The target is a class I SAM-dependent methyltransferase from Bacillaceae.

Target sequence: MKFRDSNMPTEELWDSFFDPKHVLDEMEFTKGIEHYIDICCGYGTFLIPASTLVSGNAVGIDIDIHYLEICKKNIATHSLKNAHLICGDMRSSKTIEEVQSIVPKAKYVSLFNILHCENPIELLKIAAKLVTEDGKIGVIHWIYADTPRGPALNIRPKSEDIIKWATEVGLSLKKQVELPPYHFGLIFEKQI

Starting minibinder: SLEEYFDRMLRGIENPIELIREFYRFYRRFKRLEKSGRATPEAREEFKAFYRAFLRRAMELER

Folding the sequences together gives this model.
Amino acid sequence: MKFRDSNMPTEELWDSFFDPKHVLDEMEFTKGIEHYIDICCGYGTFLIPASTLVSGNAVGIDIDIHYLEICKKNIATHSLKNAHLICGDMRSSKTIEEVQSIVPKAKYVSLFNILHCENPIELLKIAAKLVTEDGKIGVIHWIYADTPRGPALNIRPKSEDIIKWATEVGLSLKKQVELPPYHFGLIFEKQI
Amino acid sequence: SLEEYFDRMLRGIENPIELIREFYRFYRRFKRLEKSGRATPEAREEFKAFYRAFLRRAMELER
């Protein structure tokens, strides 16, 4: 049974938009990164392959319990002992404390497909607090163009908007990449 | 035109996931050229033409 309706999108379709190993490579997610935090991890499209590369713990956070139920199954299927899930609002101090109880700070923190939210600067501040001084923050977002899926153009940030917001919270852009068909990537580090 | 050729090639694909797999086949070939320093202006225009045809077909299938 039964939650298959005739509508798109499915986990399968979403996962088809990415070649996750290629994307992580383009996003400078190197093998052996000590810890990883995936803010708004969804189905685990990136969390799961990233967990095979991390030399410590990987923590995925999402507010949507239904995505995390799917993600949990995928973690179990891959026998990933270092992947952990937290259901919560990442802007909540309770959720941040839960994350930090597993990973106090991470060498890589990702904000993939989430910065169309109401207060994206707040999420960037949180990522900046959770990343190590020499770590990276990865951002992936939908291109600012007509695509068959993704957030509506009127709420979709441009890459220059995200760069501006990141700069305001003490981050500097290290690299911008294209992630076709529908996305781009930005890699930030902390500015001292 | 090259874009019309790609339009015709992609018209036979009815499954959005198959369409995206075809995109990745073409994209990976282009990326290999780019990383090896062999991405000529012609190769870049070919990929742009393919990408435009891909996006047009994707919109048809998913609207």

All structures and effects on binding described here are computed, and none has been measured.

The variant Y27L/F54L/A58I/E62D is much less likely to bind than the starting design, by the model, and has no reliable pose. In the starting binder, Y27 hydrogen-bonds to target H22, F54 rests on target P181 and Y182, and E62 forms a salt bridge with target R149. Leucine cannot make that hydrogen bond and aspartate has less reach, so several losses may add up.

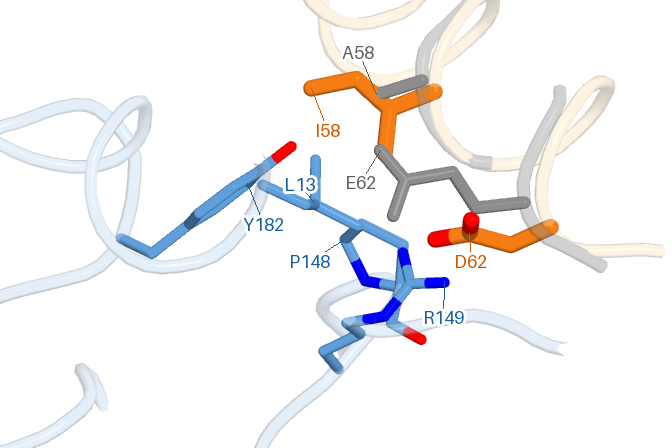
E62D and A58I, laid onto the earlier pose near target P148, R149 and Y182, with old side chains gray, new ones orange and target residues blue. The close-ups each come from a single predicted structure, whose polar contacts are dashed; the description keeps to bonds found in a majority of the models.

I17V/A58Y is predicted to weaken binding sharply, and its placement is uncertain. Binder I17 lies against target E12, L13 and S16, while A58 in helix 3 only grazes target P148 and Y182. Tyrosine may be too large for that space.

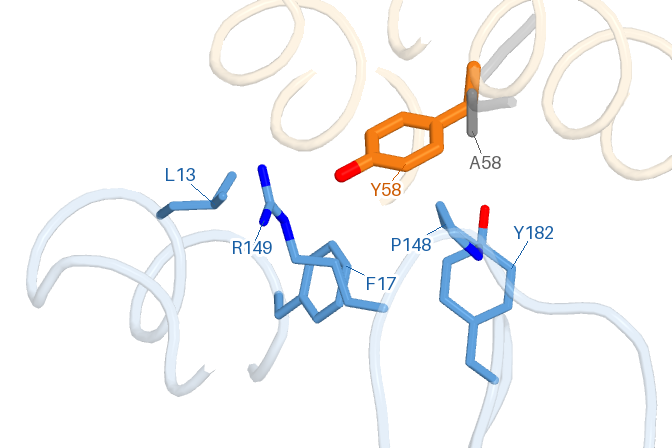
A58Y beside target L13, F17, P148 and Y182.

With K35L/F54M/E62Y/R63V, computed binding goes down steeply and no dependable complex emerges. Binder K35 has little contact to lose, but E62 and R63 pair with target R149 and D146. Neutral replacements can form neither salt bridge, which may contribute.

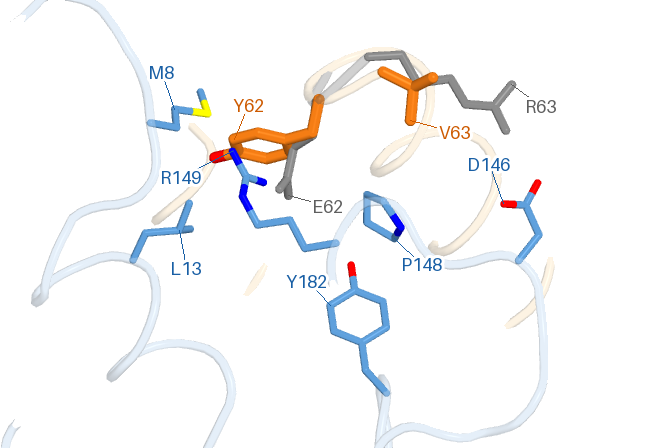
E62Y and R63V, laid onto the earlier pose near target D146, P148 and R149.

K35R/E62M is predicted to bind far worse. The first swap keeps a positive charge at the interface's edge, while the second removes the partner of target R149. Without a trustworthy pose, that lost pairing is only a possible cause.

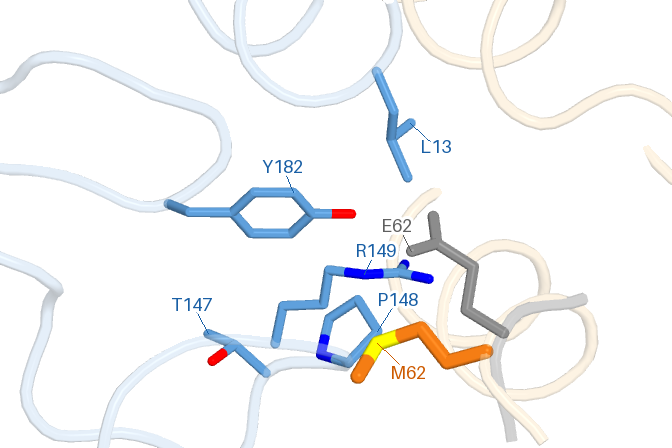
E62M, laid onto the earlier pose near target L13, P148 and R149.

I17V/Y24H is predicted to strengthen binding and becomes the incumbent. In helix 2, V17 still touches target E12 and L13 but leaves S16. Y24 hydrogen-bonded to the backbone of target F17 and D19; H24 bonds to that of S16 and F17 and still lies against F18. The smaller polar ring may fit this backbone better, though neither swap is isolated. Valine's presence here also points to A58Y as the earlier liability.

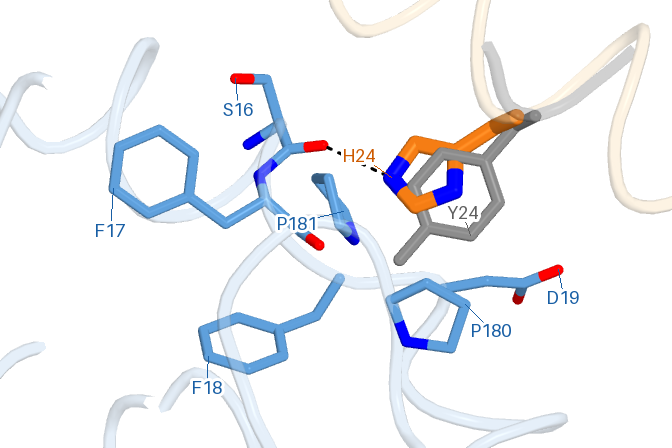
Y24H beside target S16, F17, F18 and D19.

Computed binding goes up with K35R/F54H/M59I/E62M, and all four swaps are carried forward. Binder E62 touched only target P148 in the preceding incumbent, whereas M62 also reaches L13 and F17 and makes a backbone hydrogen bond to R149. H54 adds a hydrogen bond to target Y182, I59 keeps D146 and P148, and R35 makes no lasting contact. Methionine plausibly suits this nonpolar patch, but K35R/E62M alone fared badly in the starting design, so context matters.

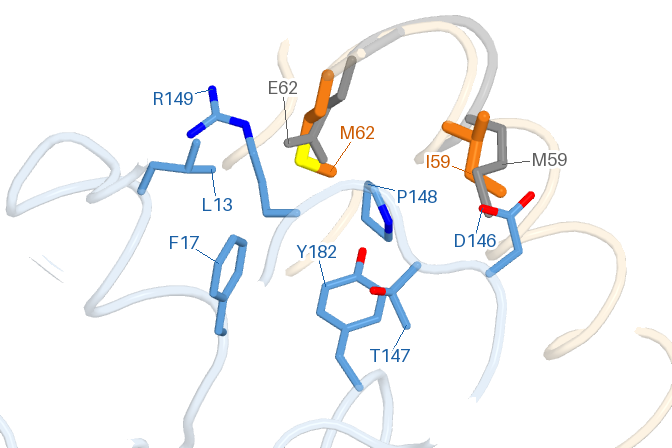
E62M and M59I near target L13, F17, D146, P148 and R149.

H24M/R28T/Y51W/L55K is predicted to diminish binding greatly, leaving the pose unresolved. Methionine cannot reproduce the side-chain hydrogen bonding of binder H24, and threonine cannot replace the salt bridge from R28 to target D19. The other swaps enlarge the ring on target P180 and P181 and put a charge where leucine met Y182.

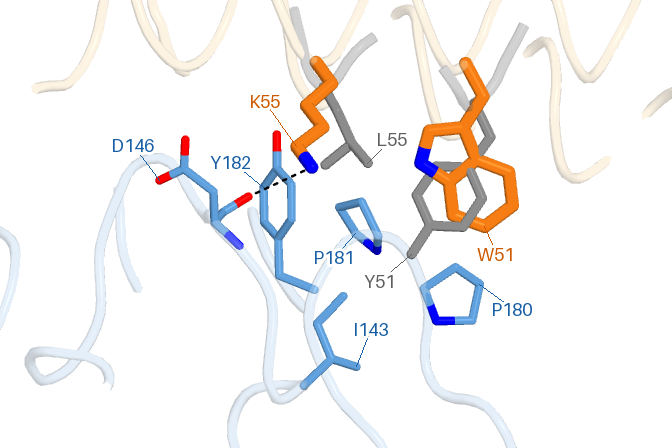
Y51W and L55K near target P180, P181 and Y182.

The model makes R21A/R63D far less likely to bind and cannot place it with confidence. Binder R21 only brushes target E12, but R63 pairs with target D146 and hydrogen-bonds to the T147 backbone. Aspartate there would probably be repelled by D146.

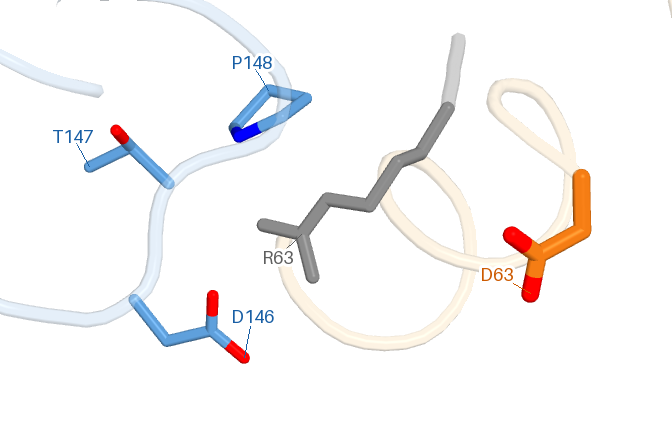
R63D, laid onto the earlier pose near target D146, T147 and P148.

For I59W/M62I, computed binding falls a long way. W59 adds contact with target T147, but I62 keeps only P148, giving up L13, F17 and the bond to R149. Binder R63 also loses its links to target D146 and T147. Branched isoleucine may lack methionine's reach, and tryptophan may disturb the binder's end.

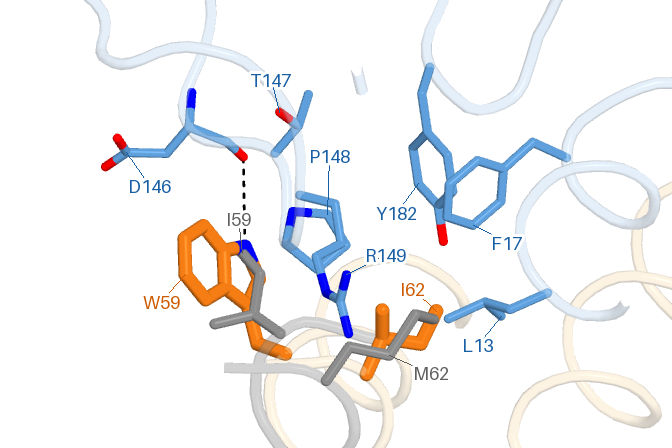
M62I and I59W near target L13, F17, D146 and P148.

R21Q/A58F is predicted to bind much worse, with no settled pose. Glutamine removes a charge near target E12, and phenylalanine replaces a small side chain already against target P148. Crowding at binder position 58 would fit the isoleucine and tyrosine variants too, although each carried other swaps.

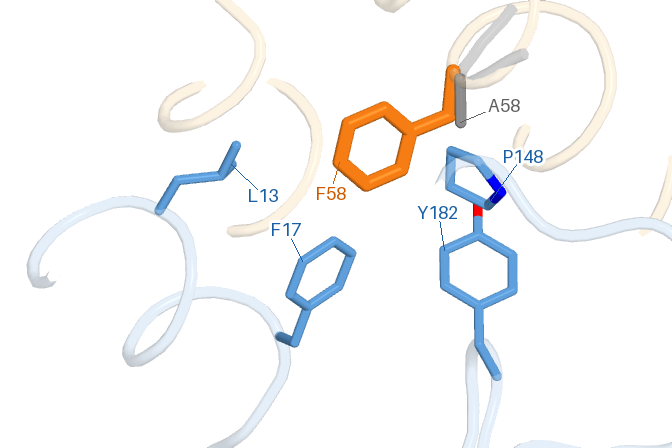
A58F beside target L13, F17, P148 and Y182.

F23N/M62I is predicted to weaken binding severely, and the model finds no convincing arrangement. Binder F23 covers target P180 and P181, whose rings suit an aromatic face better than a small amide. M62I again shortens the side chain that reached target L13 and F17, so either swap could be responsible.

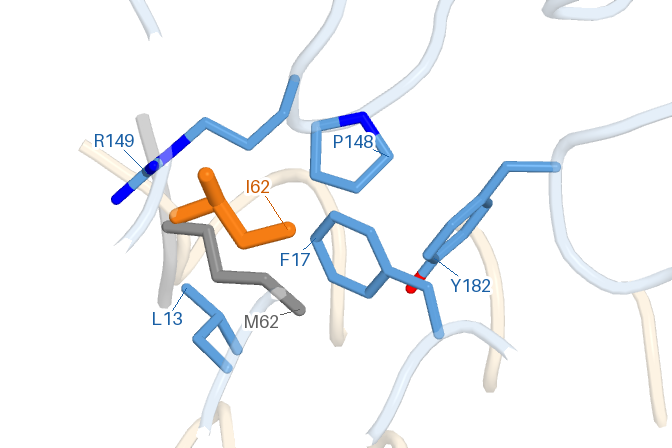
M62I, laid onto the earlier pose near target L13, F17 and P148.

Computed binding drops heavily with F23L/R28S, and the pose is uncertain. Leucine stays nonpolar but offers target P180 and P181 no flat ring, while serine cannot form a salt bridge with target D19. Both losses may matter.

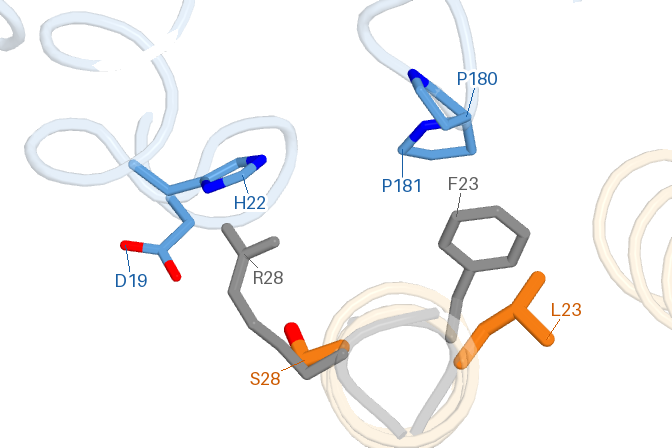
F23L and R28S, laid onto the earlier pose near target D19, P180 and P181.

R28D/I59M is much less likely to bind, by the model. Binder D28 makes no stable contact, as expected of an acid replacing the partner of target D19. M59 adds target T147, yet binder R63 loses its bonds to D146 and T147, and binder V17 leaves target S16. The charge reversal is a plausible cause but is not isolated.

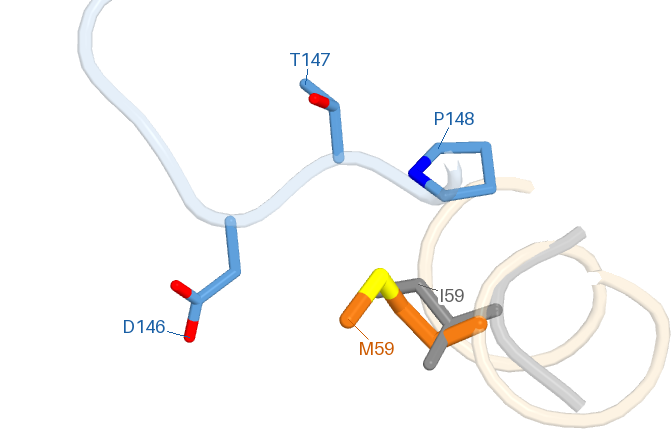
I59M beside target D146, T147 and P148.

R21I/R28H/Y51K/R63F is predicted to diminish binding drastically and yields no credible pose. It removes the binder arginines paired with target D19 and D146, along with the tyrosine that hydrogen-bonds to the target P181 backbone. Losing anchors across the interface probably explains the result.

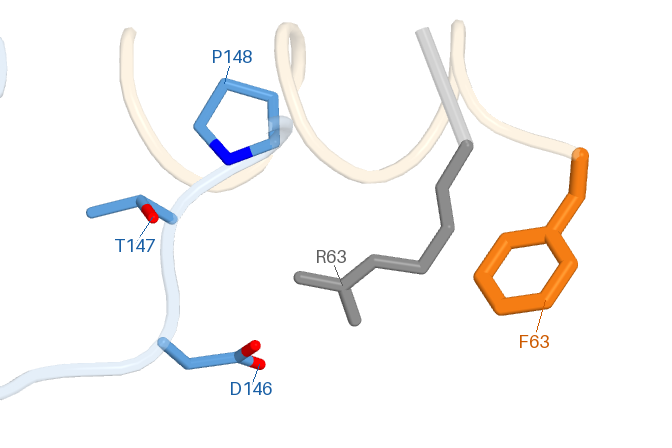
R63F, laid onto the earlier pose near target D146, T147 and P148.

F23V/Y51W is predicted to bind worse, though the drop is more moderate. W51 preserves the hydrogen bond to target P181 and reaches I143, but both swapped residues lose P180, which binder F47 now touches. Binder L55 and I59 also part from target Y182 and D146, respectively. The new contacts apparently do not compensate.

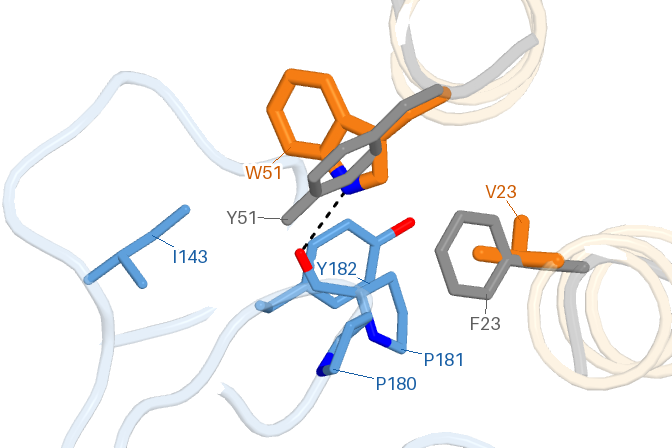
Y51W and F23V near target I143, P180 and P181.

I20N/F47Y is predicted to boost binding, and this variant becomes the incumbent. Binder I20 lay against target S16 and F17, whereas N20 hydrogen-bonds to S16 and Y182. Y47 only skims target P180. Binder P16, H24 and H54 gain contact with target L13, D19 and P181, respectively. An amide bridging two parts of the target is the likelier explanation, though the swaps are not separated.

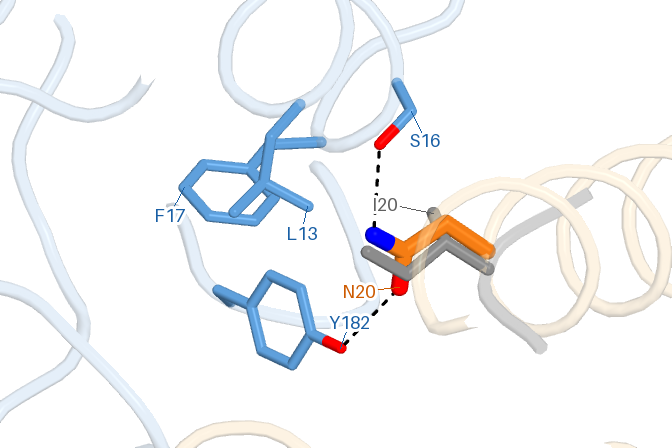
I20N beside target S16, F17 and Y182.

With H24Y/M62E, computed binding goes down sharply. Both swaps restore starting residues. Y24 hydrogen-bonds to the backbone of target F17, D19 and P180 but gives up S16, and E62 forms a salt bridge with target R149 but leaves F17. Binder R63 loses its bonds to target D146 and T147. Given the new contacts, these losses only partly explain so large a fall.

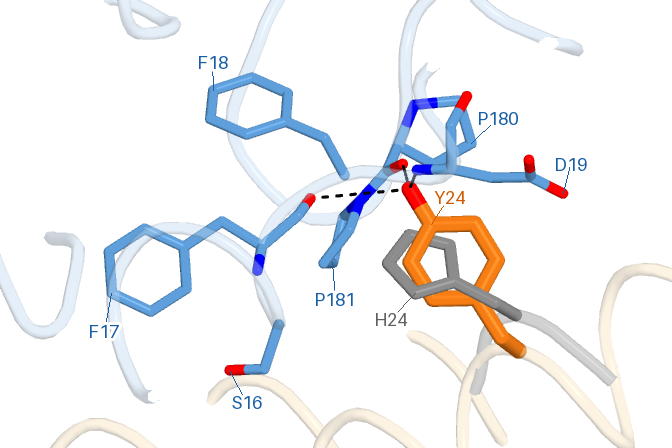
H24Y beside target S16, F17, D19 and P180.

H24I/R28D/Y47N/R63Y is predicted to bind far worse, and the binder shifts on the target. I24 touches only target P180, while D28, N47 and Y63 hold no persistent contacts. Binder V17 leaves target E12 and L13, and N20 loses its bond to target Y182. Removing both arginines and the histidine's hydrogen bonds probably lets the binder slide.

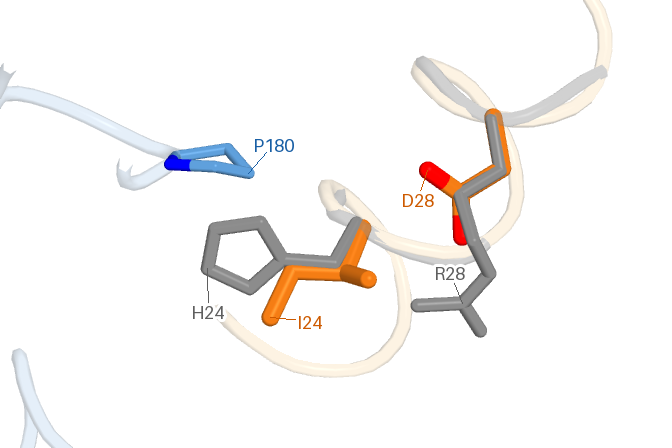
H24I and R28D near target P180, with the old binder laid onto the new pose.

The best design overall carries I17V/I20N/Y24H/K35R/F47Y/F54H/M59I/E62M. It has a confidently modelled interface and is predicted to bind far better than the starting design.

Final sequence: SLEEYFDRMLRGIENPVELNREFHRFYRRFKRLERSGRATPEAREEYKAFYRAHLRRAIELMR

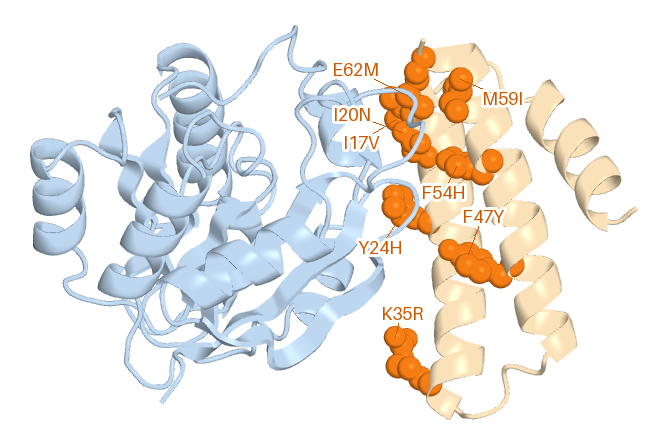
The final complex, with the target pale blue, the binder pale orange and side chains that differ from the start as orange spheres.

The predictions favor a binder whose helix 2 offers compact hydrogen-bonding side chains: asparagine at 20 for target S16 and Y182, and histidine at 24 for the S16 and F17 backbone. Aromatic binder residues F23, Y27 and Y51 cover target P180 and P181, while H54 and L55 meet target Y182. Nonpolar V17 lies on target L13, and I59 and the flexible M62 lie on target P148, with M62 also reaching F17. Arginines at binder positions 28 and 63 pair with target D19 and D146, and R21 pairs with target E12.

The predictions disfavor replacing R28 or R63, especially with acids, and also disfavor bulk at binder position 58, loss of the ring at 23 and isoleucine at 62. Every variant combines several swaps, so these preferences remain inferences about single positions.